# Designing a minibinder for an arginine repressor

The binder in this tutorial covers a mostly helical surface of the arginine repressor from Francisellaceae, where charged, polar and hydrophobic side chains lie close together.

Target sequence: MSNQDIEYDLQQLILSKEFSSQNDMCNILYQLGYKVSQSKVNRLLKKVGAIKVKNSKGILVYKIPNEPAPPMITDNIGSLITSIKANEVMVTIETAPGSAQLIARVLDYNKKSFEIIGIVAGDDTLFISPSSIKNINKLQKNIENFLLSK

Starting minibinder, 65 residues long: SNESPEEFIARLRRRMEAIAARGESAAVTSELAIVFVRELRIFRRRYPDEGADGLERLREHFRNR

Structure prediction before any mutation:
Amino acid sequence: MSNQDIEYDLQQLILSKEFSSQNDMCNILYQLGYKVSQSKVNRLLKKVGAIKVKNSKGILVYKIPNEPAPPMITDNIGSLITSIKANEVMVTIETAPGSAQLIARVLDYNKKSFEIIGIVAGDDTLFISPSSIKNINKLQKNIENFLLSK
Amino acid sequence: SNESPEEFIARLRRRMEAIAARGESAAVTSELAIVFVRELRIFRRRYPDEGADGLERLREHFRNR
Repeated sequence: MSNQDIEYDLQQLILSKEFSSQNDMCNILYQLGYKVSQSKVNRLLKKVGAIKVKNSKGILVYKIPNEPAPPMITDNIGSLITSIKANEVMVTIETAPGSAQLIARVLDYNKKSFEIIGIVAGDDTLFISPSSIKNINKLQKNIENFLLSK
Repeated sequence: SNESPEEFIARLRRRMEAIAARGESAAVTSELAIVFVRELRIFRRRYPDEGADGLERLREHFRNR
């Protein structure tokens, strides 16, 4: 049983159920086989970035801000792209208006497959920084194959 | 023993559907969350090279009901 297992399980609990009480989270973690104090749960909540926000019923509950949306809309993602081009140092993607951050999140979810160190997205344009410029043509091709294939 | 990741997810879905059929009380909601997290731990151990995307979709299905 590792600290990453506890942290991952806590994240999944917060994604599964709205909690208003750290004590309730402690009790559920205990039922999952962890022996953690409320002070440990408090530190874990800070580590995962959980904050209290009002839900639709006005109750303060724990949420993780900017929770990753599953990238489950890849079937037609290529239709949002107007161009993919590279120079010697970057790949640039132009998209339909308002779509660049969606494309960036999809690429970021797959980041280790593409050897990307950074992505900056505006409204309709992304810049993609490769781990090495000698890989730029390979990176462009891999991105094209991923985003534009069916 | 020979259960595929897809069969695992289908079995978990049926179990969660049975729990959810008892109502929408706080106790039912807590049980759904506990069962999901326990089974996700087993899934990761049993299928270490498999992604959890199917289980994450299942979690969201029951969260949004």

Every structure and ranking here comes from computation, not from a laboratory measurement. Each design makes a swap in the binder and is compared with the current lead, the best design so far. At first that is the starting sequence, which has no reliable placement on the target.

## 1. T29D

What happens when T29D puts an aspartate in the binder's helix 2?

Prediction: The design ranks far better and becomes the current lead. The binder now takes a defined position, with D29 just grazing the target's K17. Attraction between opposite charges may help, though so light a contact hardly explains the whole gain.

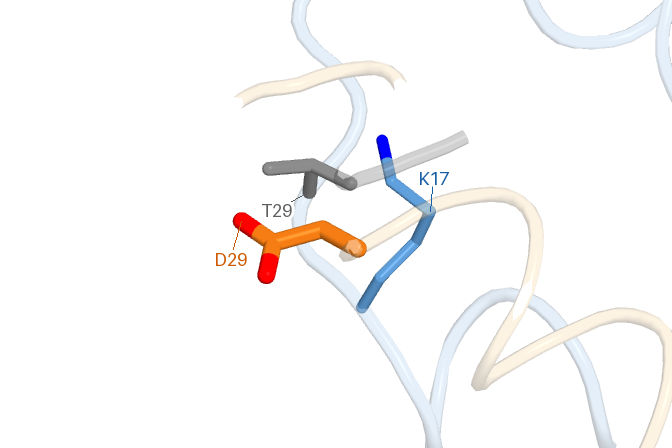
T29D beside target K17, with the old side chain in gray, the new one in orange and the target residue in blue. Only one of the repeated predictions is pictured each time, with dashes for its possible hydrogen bonds; a bond that most other predictions lack is treated as absent in the text.

## 2. R59A

How does R59A, which trims a helix 3 side chain to a methyl group, compare?

Prediction: It ranks far worse. R59 hydrogen-bonds to target Q12 and rests against L15 and S16. Alanine has neither the reach nor the polar tip for this, and the binder's placement becomes uncertain.

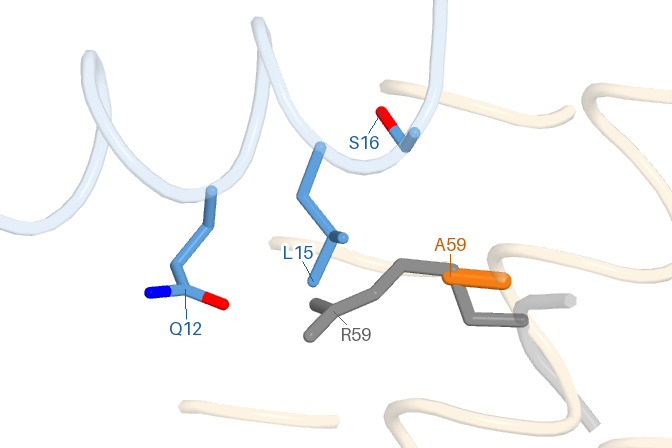
R59A with target Q12, L15 and S16.

## 3. R63D

What follows from reversing a charge in helix 3 with R63D?

Prediction: This design underperforms badly in silico. R63 hydrogen-bonds to the backbone of target L15 and lies against S16, although it also sits near the target's positive K63. Aspartate would remove that repulsion, yet no dependable complex emerges, suggesting that arginine's contacts matter more.

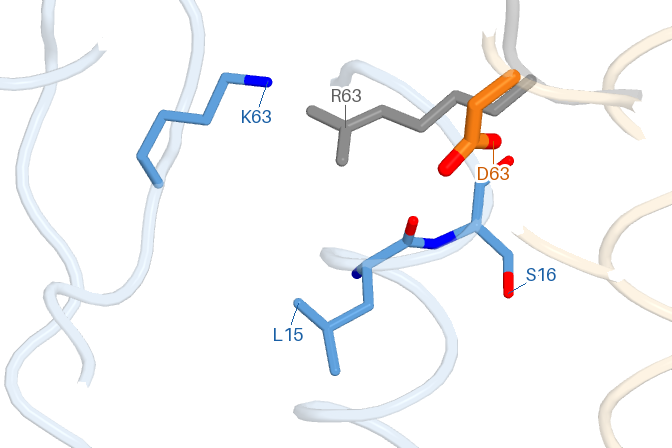
R63D with target L15, S16 and K63.

## 4. R44K

Where does R44K, which keeps a positive charge in helix 2, rank?

Prediction: It ranks worse than the current lead. R44 hydrogen-bonds to target Y8 and packs against it, whereas lysine only brushes it. Charge alone appears insufficient here.

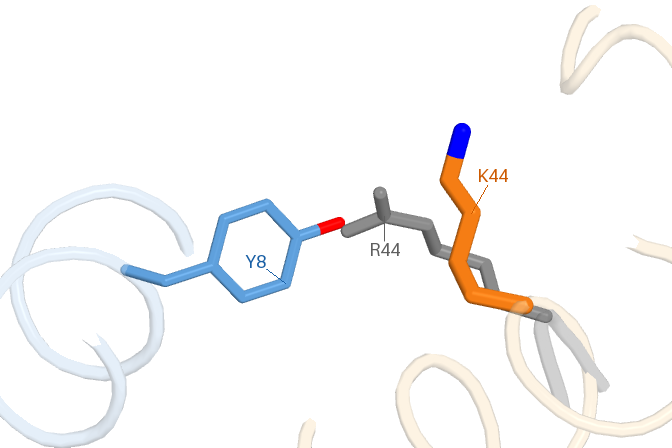
R44K beside target Y8.

## 5. R59W

What does a large aromatic ring do in helix 3, as in R59W?

Prediction: The ranking is far worse. R59's contacts with target Q12, L15 and S16 give way to a complex with no clear arrangement. Rigid tryptophan probably cannot mimic a flexible chain ending in hydrogen-bond donors.

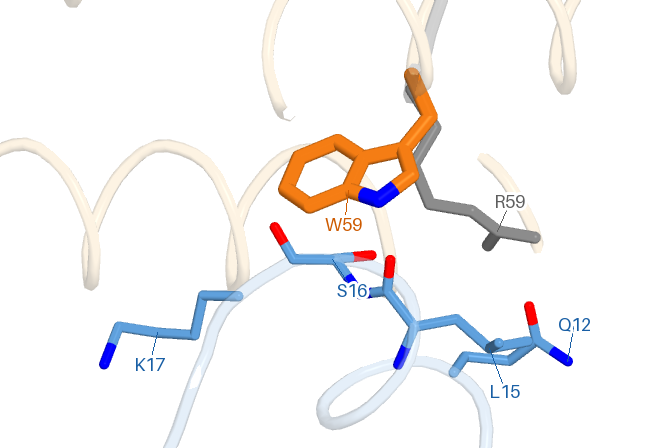
R59W laid onto the earlier design's pose, with target Q12, L15 and S16.

## 6. S30E

How does the binder fare when S30E adds an acid to helix 2?

Prediction: It underperforms the current lead. Serine and glutamate both lie against target I28, so the contacts leave the drop unexplained.

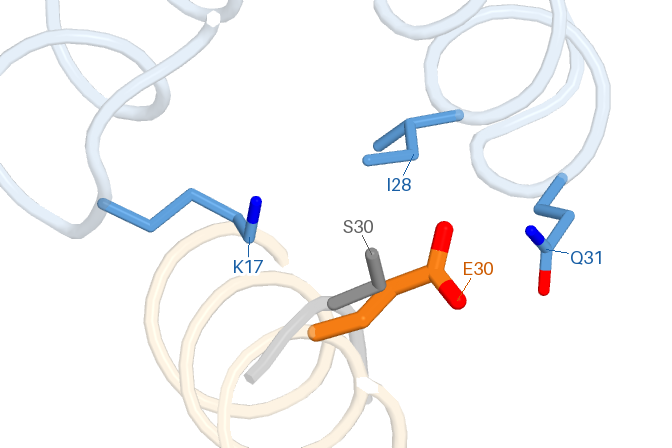
S30E with target K17, I28 and Q31.

## 7. R41V

What is the effect of R41V, which places a short hydrophobic side chain in helix 2?

Prediction: The design ranks far worse. R41 forms salt bridges with target D5 and D9, a helical turn apart. Valine merely skims target Y8 and D9, and losing the charge pairing is the likely cost.

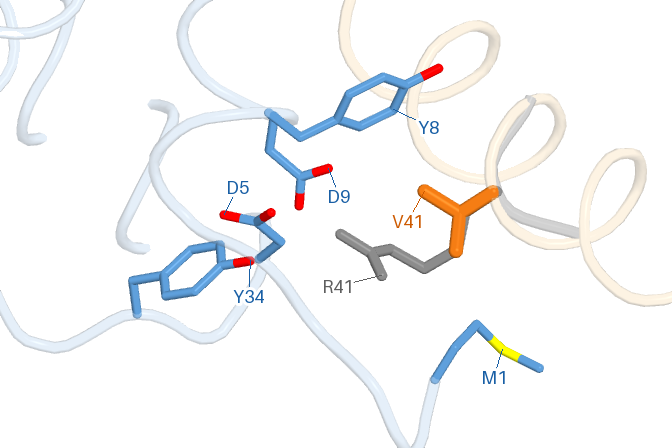
R41V with target residues including D5, Y8 and D9.

## 8. F36Y

What comes of adding a hydroxyl to a helix 2 ring with F36Y?

Prediction: This design ranks better and becomes the current lead, carrying T29D/F36Y. F36 makes glancing contact with target S16, while Y36 lightly meets both Q12 and S16. Binder R63 also gains a hydrogen bond to the backbone of target I14, so the benefit may be partly indirect.

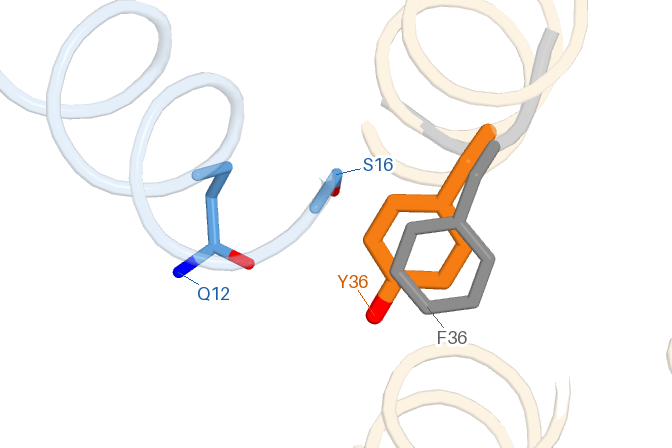
F36Y with target Q12 and S16.

## 9. R59M

How does R59M, with its flexible, uncharged side chain, perform in helix 3?

Prediction: It underperforms by a wide margin. Methionine still meets target S16 but gives up the Q12 hydrogen bond and the L15 packing. Binder R63 also loses its bond to target I14. Together with alanine and tryptophan, this points to a need for both arginine's length and its polar tip.

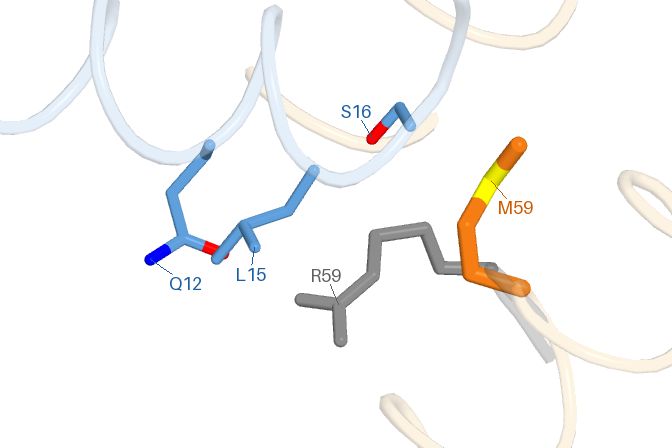
R59M with target Q12, L15 and S16.

## 10. S30I

What if S30I replaces the small helix 2 serine with isoleucine?

Prediction: The result ranks far worse. S30 sits at the edge of contact with target K17 and I28, and with isoleucine the binder cannot be placed reliably. A branched side chain may be too bulky here.

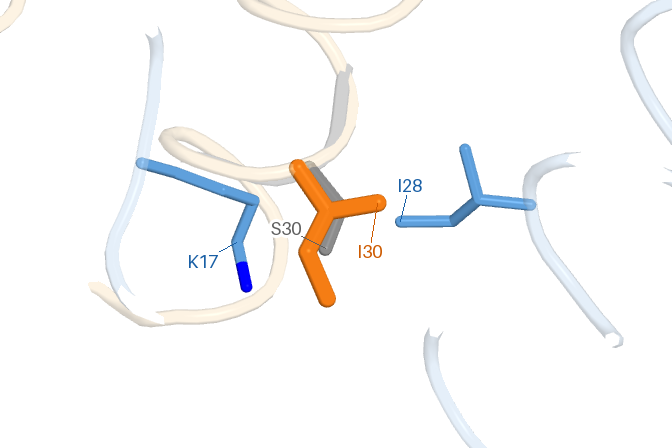
S30I laid onto the earlier design's pose, with target K17 and I28.

## 11. A26D

Where does A26D, an aspartate one turn from D29 in helix 2, leave the design?

Prediction: It outperforms the current lead and replaces it, giving A26D/T29D/F36Y. A26 has no lasting contact with the target, but D26 forms a salt bridge with K17. Binder D29, S30 and R63 now pack against that lysine too, suggesting that the bridge steadies the surrounding interface.

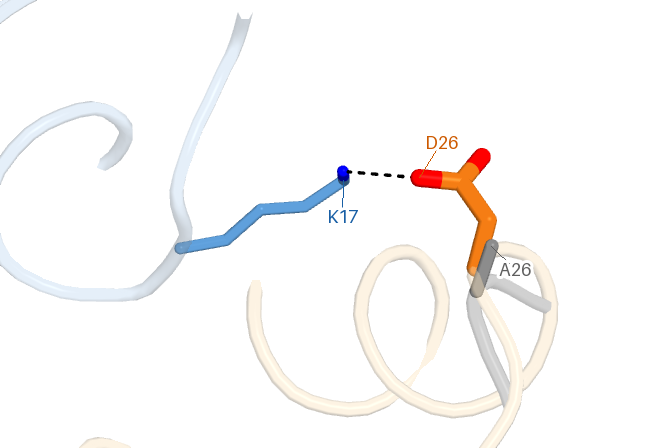
A26D beside target K17.

## 12. S30I

With D26 now in helix 2, how does S30I fare?

Prediction: Again it ranks far worse. S30 rests against target K17, and isoleucine reaches both K17 and I28. However, binder A33 and R63 lose their packing against K17, and R63 loses its bond to target I14. The extra bulk seems to disturb more useful contacts than it adds.

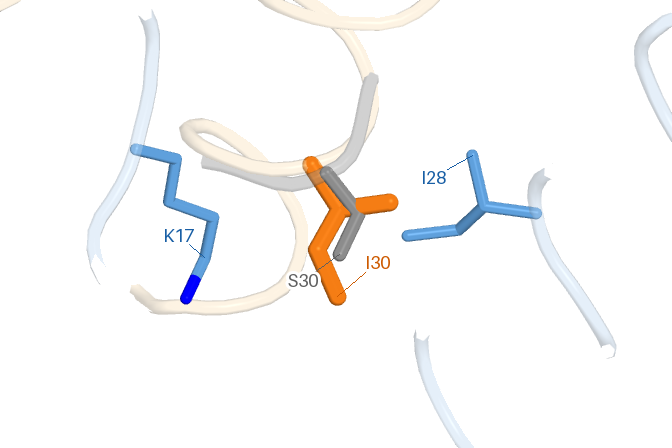
S30I with target K17 and I28.

## 13. R44M

What happens when R44M removes a charge from helix 2?

Prediction: The design underperforms in silico. Both side chains lie against target Y8, while binder R63 loses its packing against target K17. The local contacts explain little, but since lysine also ranks worse, arginine's flat guanidinium group may suit the tyrosine ring.

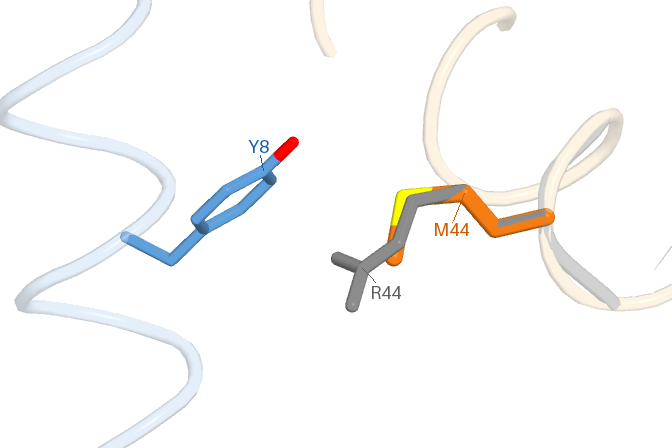
R44M beside target Y8, with the old binder laid onto the new pose.

## 14. A33L

How does enlarging a hydrophobic side chain in helix 2 with A33L affect the ranking?

Prediction: It ranks far worse. A33 nestles against target K17, and leucine extends to L13, F19 and I28 as well, while binder I34 gains contact with target L32. Yet K17 loses its salt bridge to binder D26 and its packing with D29 and S30. Leucine plausibly crowds the lysine away from these partners.

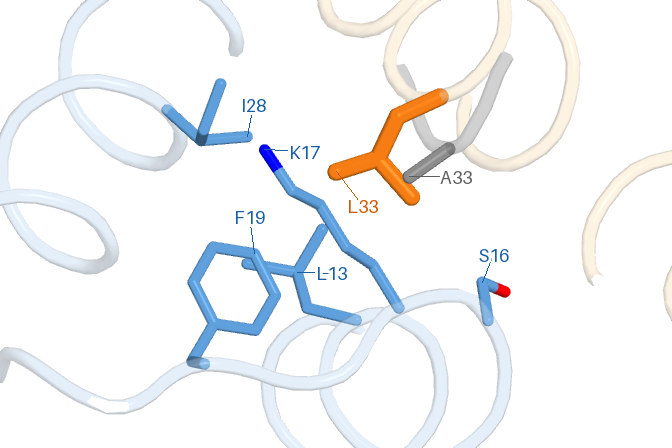
A33L with target L13, S16, K17, F19 and I28.

## 15. R63E

What does glutamate do in helix 3, as in R63E?

Prediction: This design ranks worse. R63 hydrogen-bonds to the backbone of target I14 and L15 and leans on K17, whereas glutamate only grazes L15. Binder A33 also loses its packing against K17, and R59 its bond to target Q12. Like aspartate, charged glutamate cannot donate hydrogen bonds to backbone carbonyls, which may explain both drops.

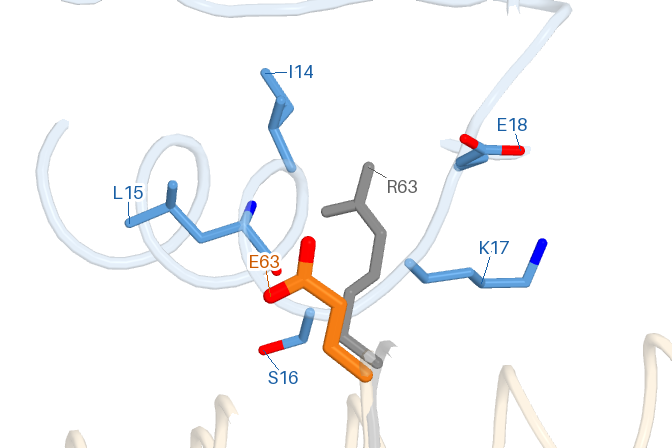
R63E with target I14, L15, S16, K17 and E18.

## 16. R41L

How does leucine compare with arginine in helix 2, in R41L?

Prediction: It underperforms heavily. The salt bridges to target D5 and D9 disappear, along with packing against D5, leaving faint contacts with target N3 and Q4. As with valine, a hydrophobic side chain appears poorly matched to this acidic patch.

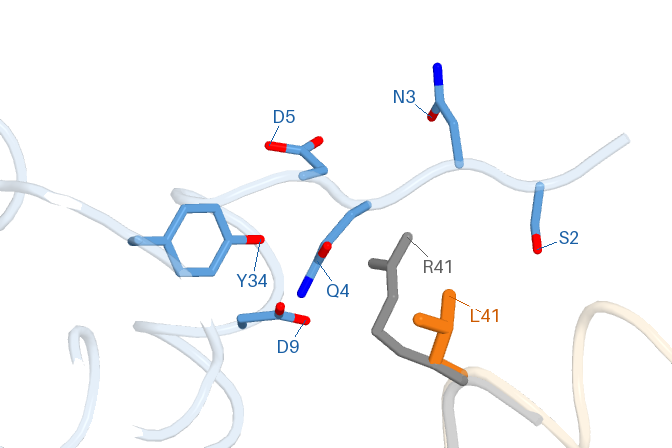
R41L with target residues including N3, Q4, D5 and D9.

## What this target wants from a binder

The best design overall is A26D/T29D/F36Y, which ranks far better than the start and has a confidently predicted interface.

Final sequence: SNESPEEFIARLRRRMEAIAARGESDAVDSELAIVYVRELRIFRRRYPDEGADGLERLREHFRNR

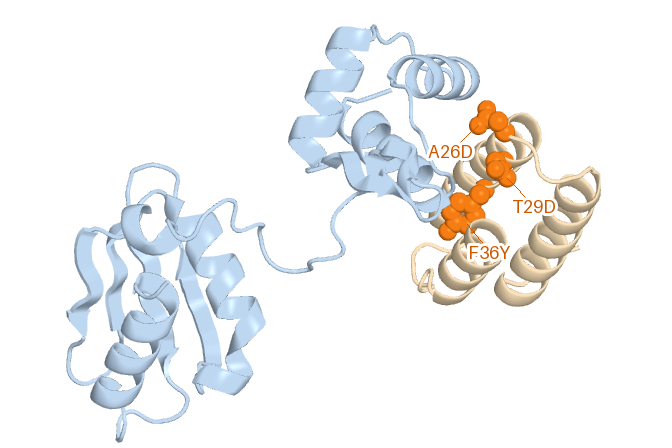
The final complex, with the target in pale blue, the binder in pale orange and the side chains that differ from the start as orange spheres.

The predictions favor surrounding target K17 with aspartates at binder positions 26 and 29 and small side chains at 30 and 33. They also prefer tyrosine to phenylalanine at 36.

Arginine is favored wherever a replacement is tried. Binder R41 pairs with target D5 and D9, R44 lies against Y8, R59 hydrogen-bonds to Q12, and R63 bonds to the backbone of I14 and L15.

The rest of the modelled interface is untested by swaps. Binder I34 meets target I28 and Q31, V37 sits among target D9, Q12, L13 and L32, and L40 covers target Y8 and Q12. Binder R38 bonds to the backbone of target Q31 and rests on L32.

The predictions argue against hydrophobic replacements at binder positions 41, 44 and 59, lysine at 44, acids at 63, and extra bulk at 30 or 33, even when the larger side chain touches more of the target.